Edits to a nanobody against a gammaproteobacterial glycosyltransferase

The binder, a nanobody, covered a patch of helices and adjoining loops on a glycosyltransferase from Gammaproteobacteria, where charged and nonpolar side chains lay close together. All structures and effects on binding were computed, not measured.

Target: DNPSISIIIPCFNEEKNVEETIHAALAQRYENIEVIAVNDGSTDKTRAILDRMAAQIPHLRVIHLAQNQGKAIALKTGAAAAKSEYLVCIDGDALLDRDAAAYIVEPMLYNPRVGAVTGNPRP

Starting design: QVQLQESGGGLVQAGGSLRLSCVASGRTDSLYNMVWFRQAPGKERKFVAAIYERGTSYAESVKGRFTISRDNAKNTVHLQMNSLKPEDTAVYYCHSQDRDTRRGYWGKGTQVTVSS

Computed backbone of the complex, before any changes:
């Protein structure tokens, strides 16, 4: 009923979106969540924004890759760092509604293994 | 247990201003943020602005027009909204999270309507 979830967000040059994406992910009704943002070698202000947010948000962790390695590698990096029973992977510009994590996790509650899913992207 | 209450919404002409307030009550000692979200009819809630102990954050669409601030007692947060546009029409909600339990709390919302 309350397993832990790591929401993994690969970020590449998302200075316009990353704050909103992370705040939406953290504002889930489901309580037992950490957010792991993986900076995939961004060249804009994404790194600075992520560092500022991580300093203020206790449930946000940030990993910086030295250069852009692509979404798959960024997700693998976040998954390797995750400490939760379940993983949810969303795009860096995705906006989750407040119930999304609960809807994703509920089918998994009676199948105790680690899984990864893509969250619901929004325009 | 925490309760959040928004106030200050209303009807305003484009170009006008409104000031929203969110008051937190109850056991607020471990709340680490106060965040404004807004929700237009038929749309998902969208982040607007956040205030932490040492910093603020704004959605790109409101930078330069909206200012978030906190009273000295730290249990009331304000959102000053200037240069309002019809696109700002929404129910505005405040949200806060507990540092220790991760529990989130939402207010009931206050309607802001910007007429053209």
């Amino acid at each position: 009923d309350n397993p832990s979830i790591s929401i993994i967000i690969p970020c590449f040059n998302e200075e316009k979106n990353v704050e909103e994406t992370i705040h939406a992910a953290l504002a889930q009704r489901y309580e037992n969540i950490e957010v792991i943002a993986v900076n995939d070698g961004s060249t804009d202000k994404t790194r600075a924004i992520l560092d500022r947010m991580a300093a203020q948000i206790p449930h946000l962790r940030v990993i910086h890759l030295a250069q852009n390695q692509g979404k798959a590698i960024a997700l693998k990096t976040g998954a390797a760092a995750a400490k939760s029973e379940y993983l949810v992977c969303i795009d860096g510009d995705a906006l989750l509604d407040r119930d999304a994590a609960a809807y994703i996790v509920e089918p998994m509650l009676y199948n105790p293994r680690v899984g990864a899913v893509t969250g619901n992207p929004r325009p | 247990q925490v309760q959040l209450q928004e106030s200050g919404g209303g009807l305003v002409q484009a170009g006008g201003s409104l000031r929203l307030s969110c008051v937190a009550s109850g056991r607020t000692d471990s709340l680490y943020n106060m965040v404004w979200f807004r929700q237009a009819p038929g749309k998902e809630r969208k982040f607007v602005a956040a205030i932490y102990e040492r910093g603020t954050s704004y959605a790109e669409s409101v930078k330069g027009r909206f200012t978030i601030s906190r009273d000295n007692a730290k249990n009331t947060v304000h959102l000053q909204m200037n240069s309002l546009k019809p696109e700002d029409t929404a129910v505005y909600y405040c949200h806060s999270q507990d540092r220790d339990t991760r529990r989130g709390y939402w207010g009931k919302g206050t309607q802001v309507t910007v007429s053209s």

Residues were numbered sequentially along each chain, not by an antibody scheme. The binder's CDR1 and CDR2 lay against the target's Q56 to P58, with CDR2 also reaching E19 and H23. CDR3 met the target's L26, E31 to I33 and H59, while the framework covered K16, E20, H23 and A27. Each variant was made from the current lead, initially the starting design.

Judged against the current lead, Y32F conferred no appreciable change in predicted binding. The CDR1 tyrosine had packed against the target's I57 and P58, and phenylalanine kept both contacts while adding H59. The hydroxyl therefore seemed dispensable. The edit was not retained.

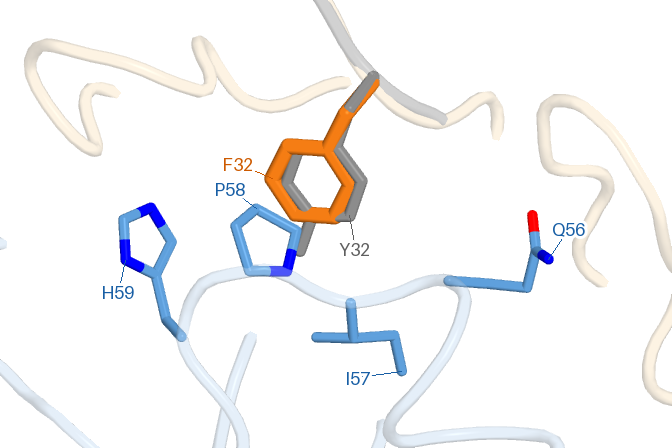
Y32F beside the target's I57, P58 and H59, with the old side chain in gray, the new one in orange and target residues in blue. Only one of the repeated predictions is pictured each time, with dashes for its possible hydrogen bonds; the text goes by what most predictions agree on, which may be fewer bonds.

S57T gave a far looser predicted binder than the current lead. The CDR2 serine had hydrogen-bonded to the target's E19, whereas the variant could not be placed reliably on the target. Threonine keeps a hydroxyl, so its extra methyl group may have crowded the site. The edit was dropped.

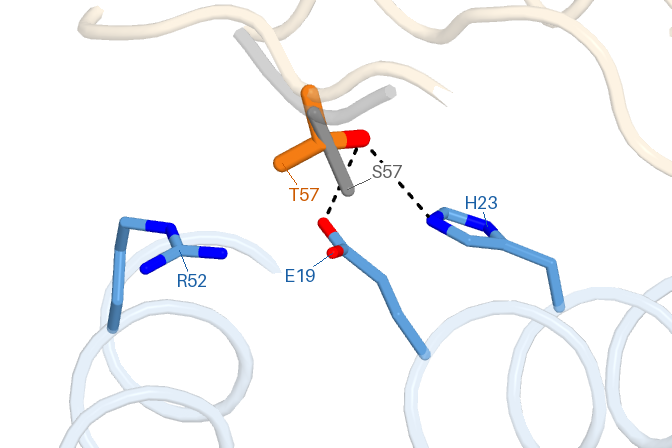
S57T with the target's E19, H23 and R52.

The Q97L variant was predicted to bind much more weakly and was discarded. The CDR3 glutamine had formed a hydrogen bond to the backbone of the target's L26, which a leucine side chain cannot do. That loss may explain why no dependable pose emerged.

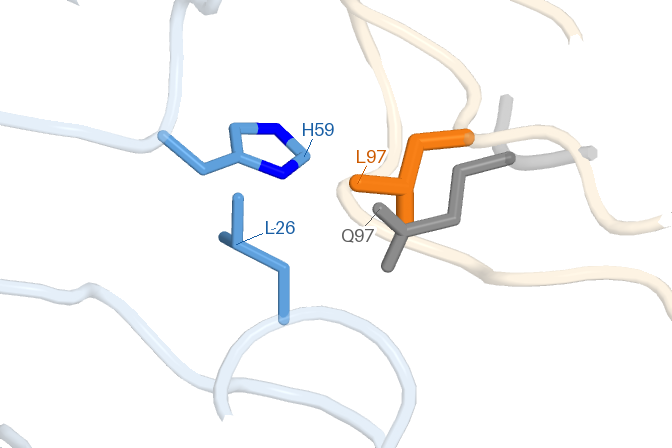
Q97L with the target's L26 and H59.

With Y32I+A50G, modelled binding worsened sharply. The edits removed the ring lying on the target's I57 and P58 and a CDR2 methyl group that grazed its H23. Lost packing or a more flexible backbone could have contributed, but the complex was too uncertain to tell. Neither edit was kept.

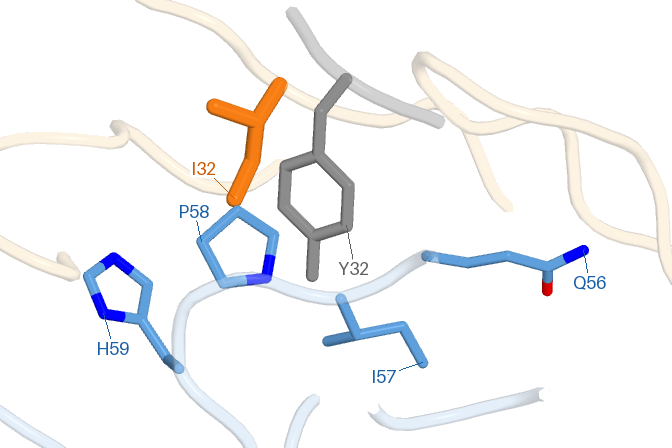
Y32I with the target's Q56, I57, P58 and H59.

When the binder was modified by Y52H+Y58E, its predicted affinity fell steeply. In CDR2, Y52 had hydrogen-bonded to the target's H23 and packed against H23, Q56 and I57, while Y58 only brushed its E19. Histidine has a shorter reach, and the new glutamate may have been repelled by E19. The variant had no reliable binding mode and was set aside.

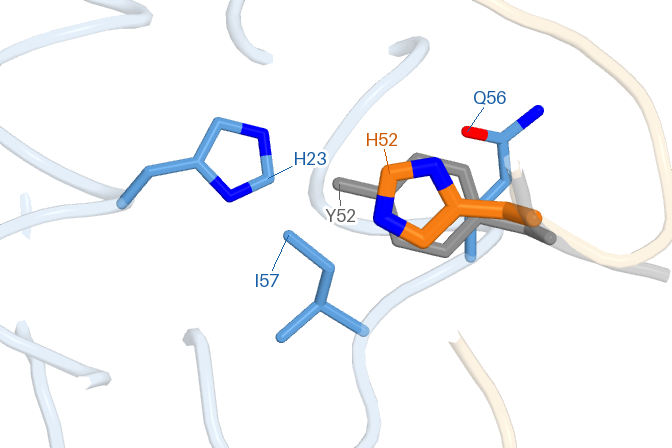
Y52H with the target's H23, Q56 and I57.

Relative to the current lead, Y52F+R99Y greatly diminished predicted binding. Phenylalanine lacked the hydroxyl available to the target's H23, and the CDR3 edit replaced a residue whose backbone had bonded to the target's H59. No credible complex remained to show which mattered, and both edits were rejected.

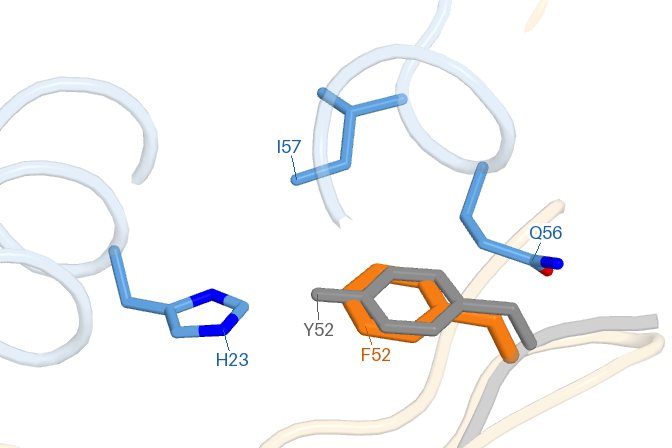
Y52F with the target's H23, Q56 and I57.

S57Q+R102P yielded a much looser binder in the model, with no settled pose, and was abandoned. Glutamine put a longer side chain at the serine's contact with the target's E19. In CDR3, R102 had hydrogen-bonded to the target's N32, H59 and I33 backbone and packed against I33 and H59. Proline could hardly reproduce that network, though either edit might have caused the loss.

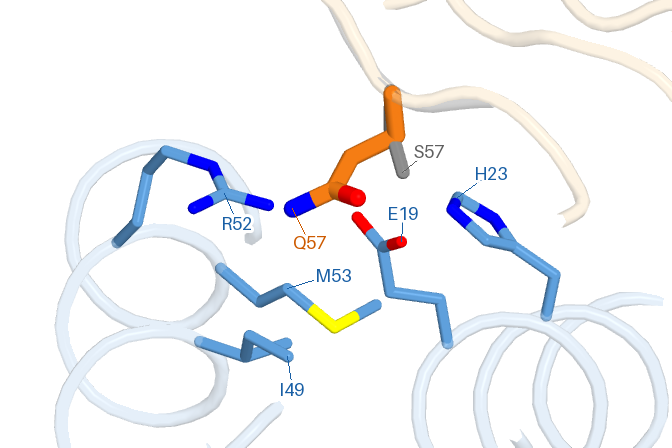
S57Q with the target's E19, H23 and R52, the variant being superimposed on the earlier design's pose.

The N33S+Y52L variant was predicted to bind more strongly and became the current lead. Position 33 in CDR1 had no consistent target contact before or after. Leucine kept the packing on the target's Q56 and I57 but gave up H23. Elsewhere, the binder's E53 gained a backbone hydrogen bond to Q56, its S57 packed against E19, and its R45 stopped packing on the target's R98. CDR2 may have settled differently, but neither edit could be credited alone.

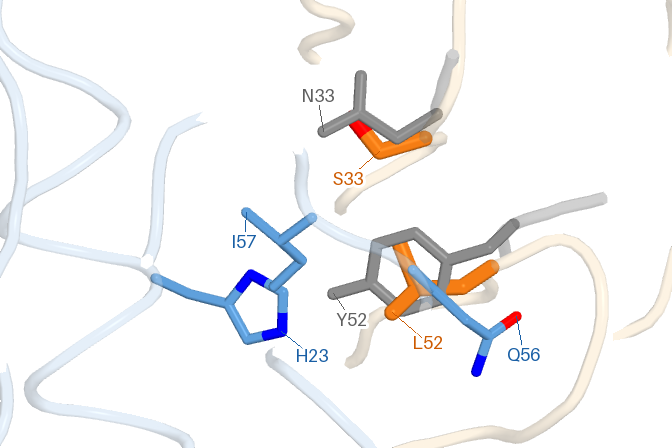
Y52L and N33S with the target's H23, Q56 and I57.

With Q97R, computed binding worsened greatly, and the current lead stood. The glutamine by now made only glancing contact with the target's L26, yet arginine left the pose unresolved. Its length or charge may have been hard to accommodate.

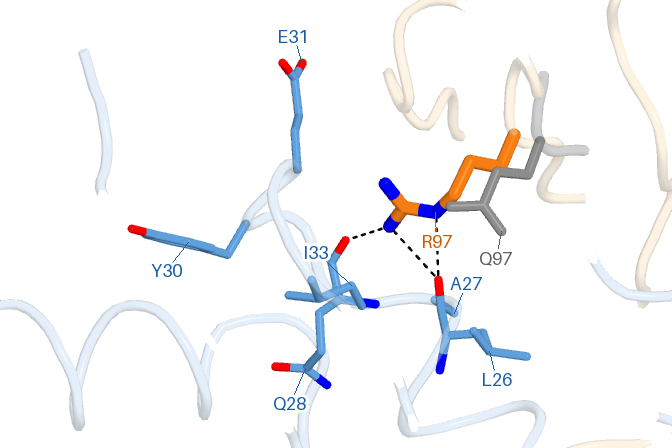
Q97R with the target's L26, A27, Q28 and E31.

G104Q raised the predicted affinity and was carried forward. The CDR3 glycine had scarcely reached the target's E31. Glutamine packed against A27 and E31, hydrogen-bonded to the backbone of Q28, and bonded to E31 through its own backbone, although the binder's R103 lost its packing on E31. The side chain probably filled unused space while supplying a polar partner for the target's loop.

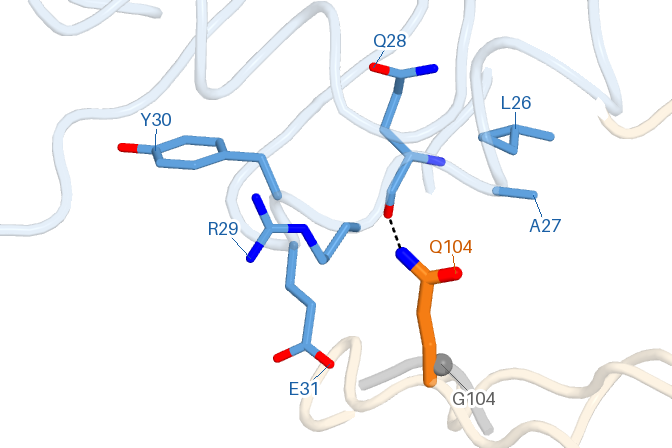
G104Q with the target's A27, Q28 and E31.

Compared with the current lead, Q97H left predicted binding about the same and was not adopted. Histidine replaced glutamine's marginal contact with packing on the target's L26 and a hydrogen bond to its backbone. Together with the leucine and arginine results, this suggested that the position suited a medium-sized polar residue.

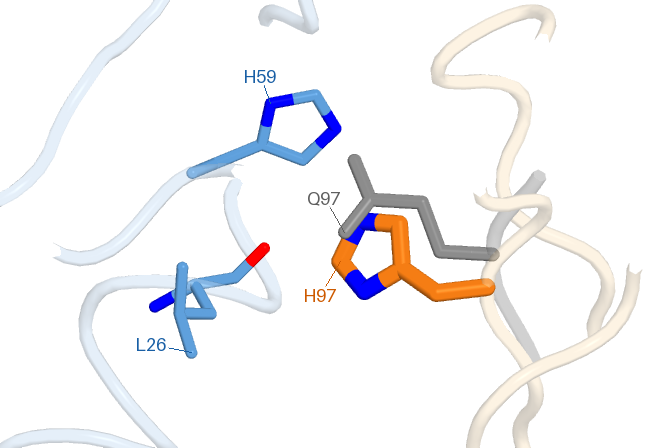
Q97H with the target's L26 and H59.

A50D+R103N produced a far looser predicted binder, which was discarded. The binder's A50 now packed against the target's H23, whereas its R103 had little contact with E31. Burying a carboxylate at position 50 could have been costly, as could removing a positive charge near E31. The uncertain pose did not distinguish these possibilities.

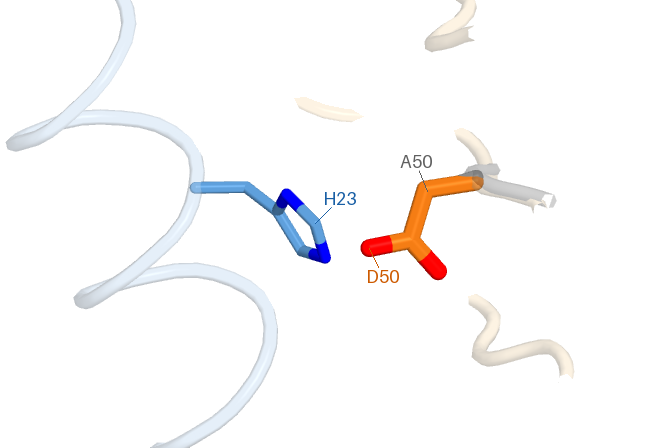
A50D with the target's H23, the variant being superimposed on the earlier design's pose.

The R54D variant was predicted to bind more weakly and was not kept. Both arginine and aspartate at this CDR2 position made a backbone hydrogen bond to the target's Q56, so the contacts did not explain the decline. Reversing the charge near a fairly acidic surface was one possible cause.

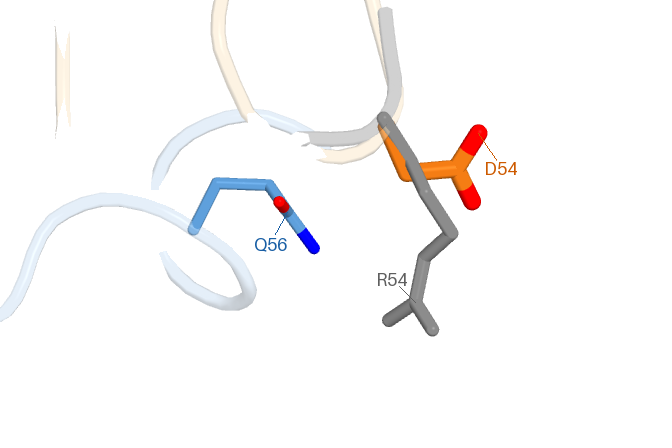
R54D with the target's Q56.

With Y32F+R103W, modelled binding worsened, and the pair was dropped. Phenylalanine preserved the packing on the target's I57 and P58. Tryptophan had no lasting target contact where arginine had skimmed E31, and the binder's Q104 lost its backbone bond to E31. Because Y32F alone had been neutral, R103W was the likelier cause, although that comparison involved an earlier design.

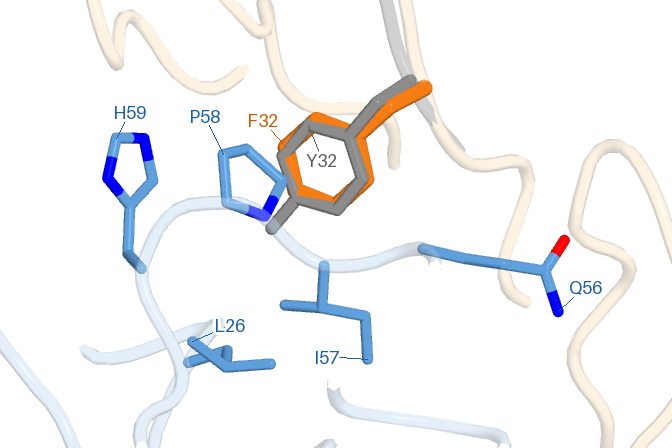
Y32F with the target's I57, P58 and H59.

L52Y raised the predicted affinity, and this variant became the current lead. The restored tyrosine kept leucine's packing on the target's Q56 and I57 and recovered both packing and a hydrogen bond with H23. The binder's framework K63 also gained a salt bridge to the target's E19. Tyrosine apparently spanned the site better, which cautioned against attributing the earlier gain to leucine.

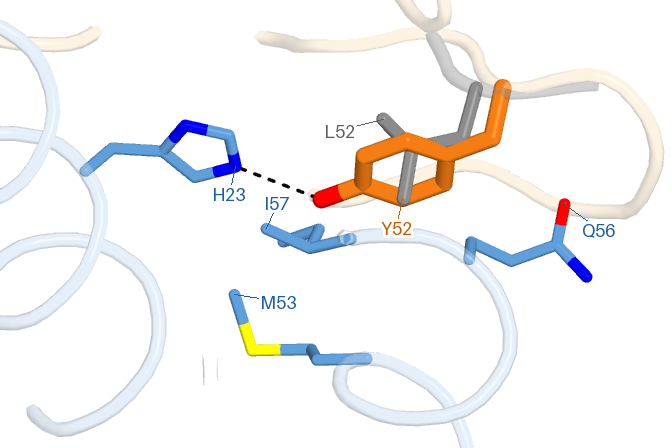
L52Y with the target's H23, Q56 and I57.

Judged against the current lead, T56P conferred greatly diminished predicted binding and was rejected. The CDR2 threonine had only grazed the target's E19, and proline only grazed its R52. The binder's R54 gained packing on Q56, but its A50, S57 and E60 lost packing on H23, E19 and K16, respectively. Proline's constrained backbone may have distorted CDR2 and displaced these contacts.

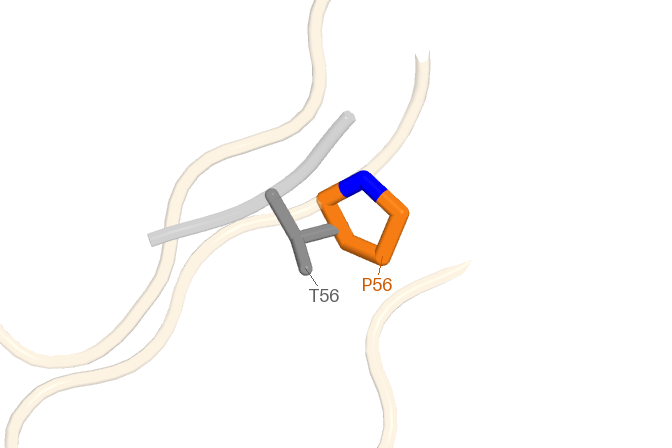
T56P, with no target residue near enough to be drawn.

The best design overall carried N33S+G104Q, with position 52 returned to tyrosine. It was predicted to bind far better than the starting design, with a confidently modelled interface.

Final design: QVQLQESGGGLVQAGGSLRLSCVASGRTDSLYSMVWFRQAPGKERKFVAAIYERGTSYAESVKGRFTISRDNAKNTVHLQMNSLKPEDTAVYYCHSQDRDTRRQYWGKGTQVTVSS

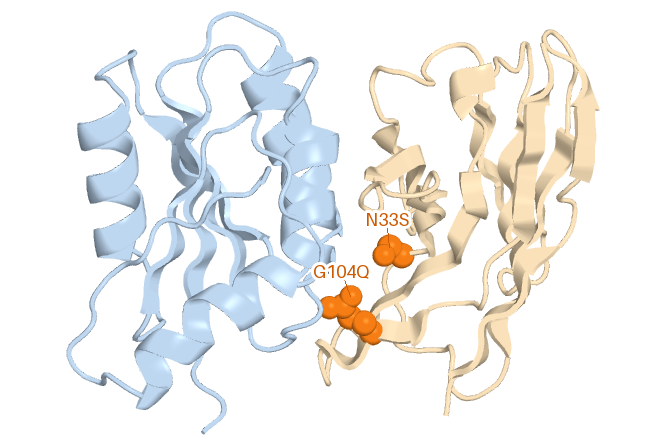
The final complex, with the target in pale blue, the binder in pale orange and the side chains that differ from the start as orange spheres.

For this target, the predictions favored an aromatic ring at binder position 32 against the target's I57 and P58, and tyrosine at 52 bridging H23, Q56 and I57. They favored a small serine at 57 beside the target's E19, glutamine at 104 against A27, Q28 and E31, and glutamine or histidine at 97 near L26. The preferred design also kept A50 on the target's H23 and R99 and R102 at its H59, although these binder residues were changed only in paired edits. Its unedited framework aromatics F37, F47 and W106 covered the target's E19 to A27 helix, and its S33 had no demonstrated role of its own.

The predictions disfavored larger residues at binder position 57, leucine or arginine at 97, aspartate at 54 and proline at 56. Paired edits suggested, less certainly, avoiding glycine or aspartate at 50 and preserving the arginines of CDR3.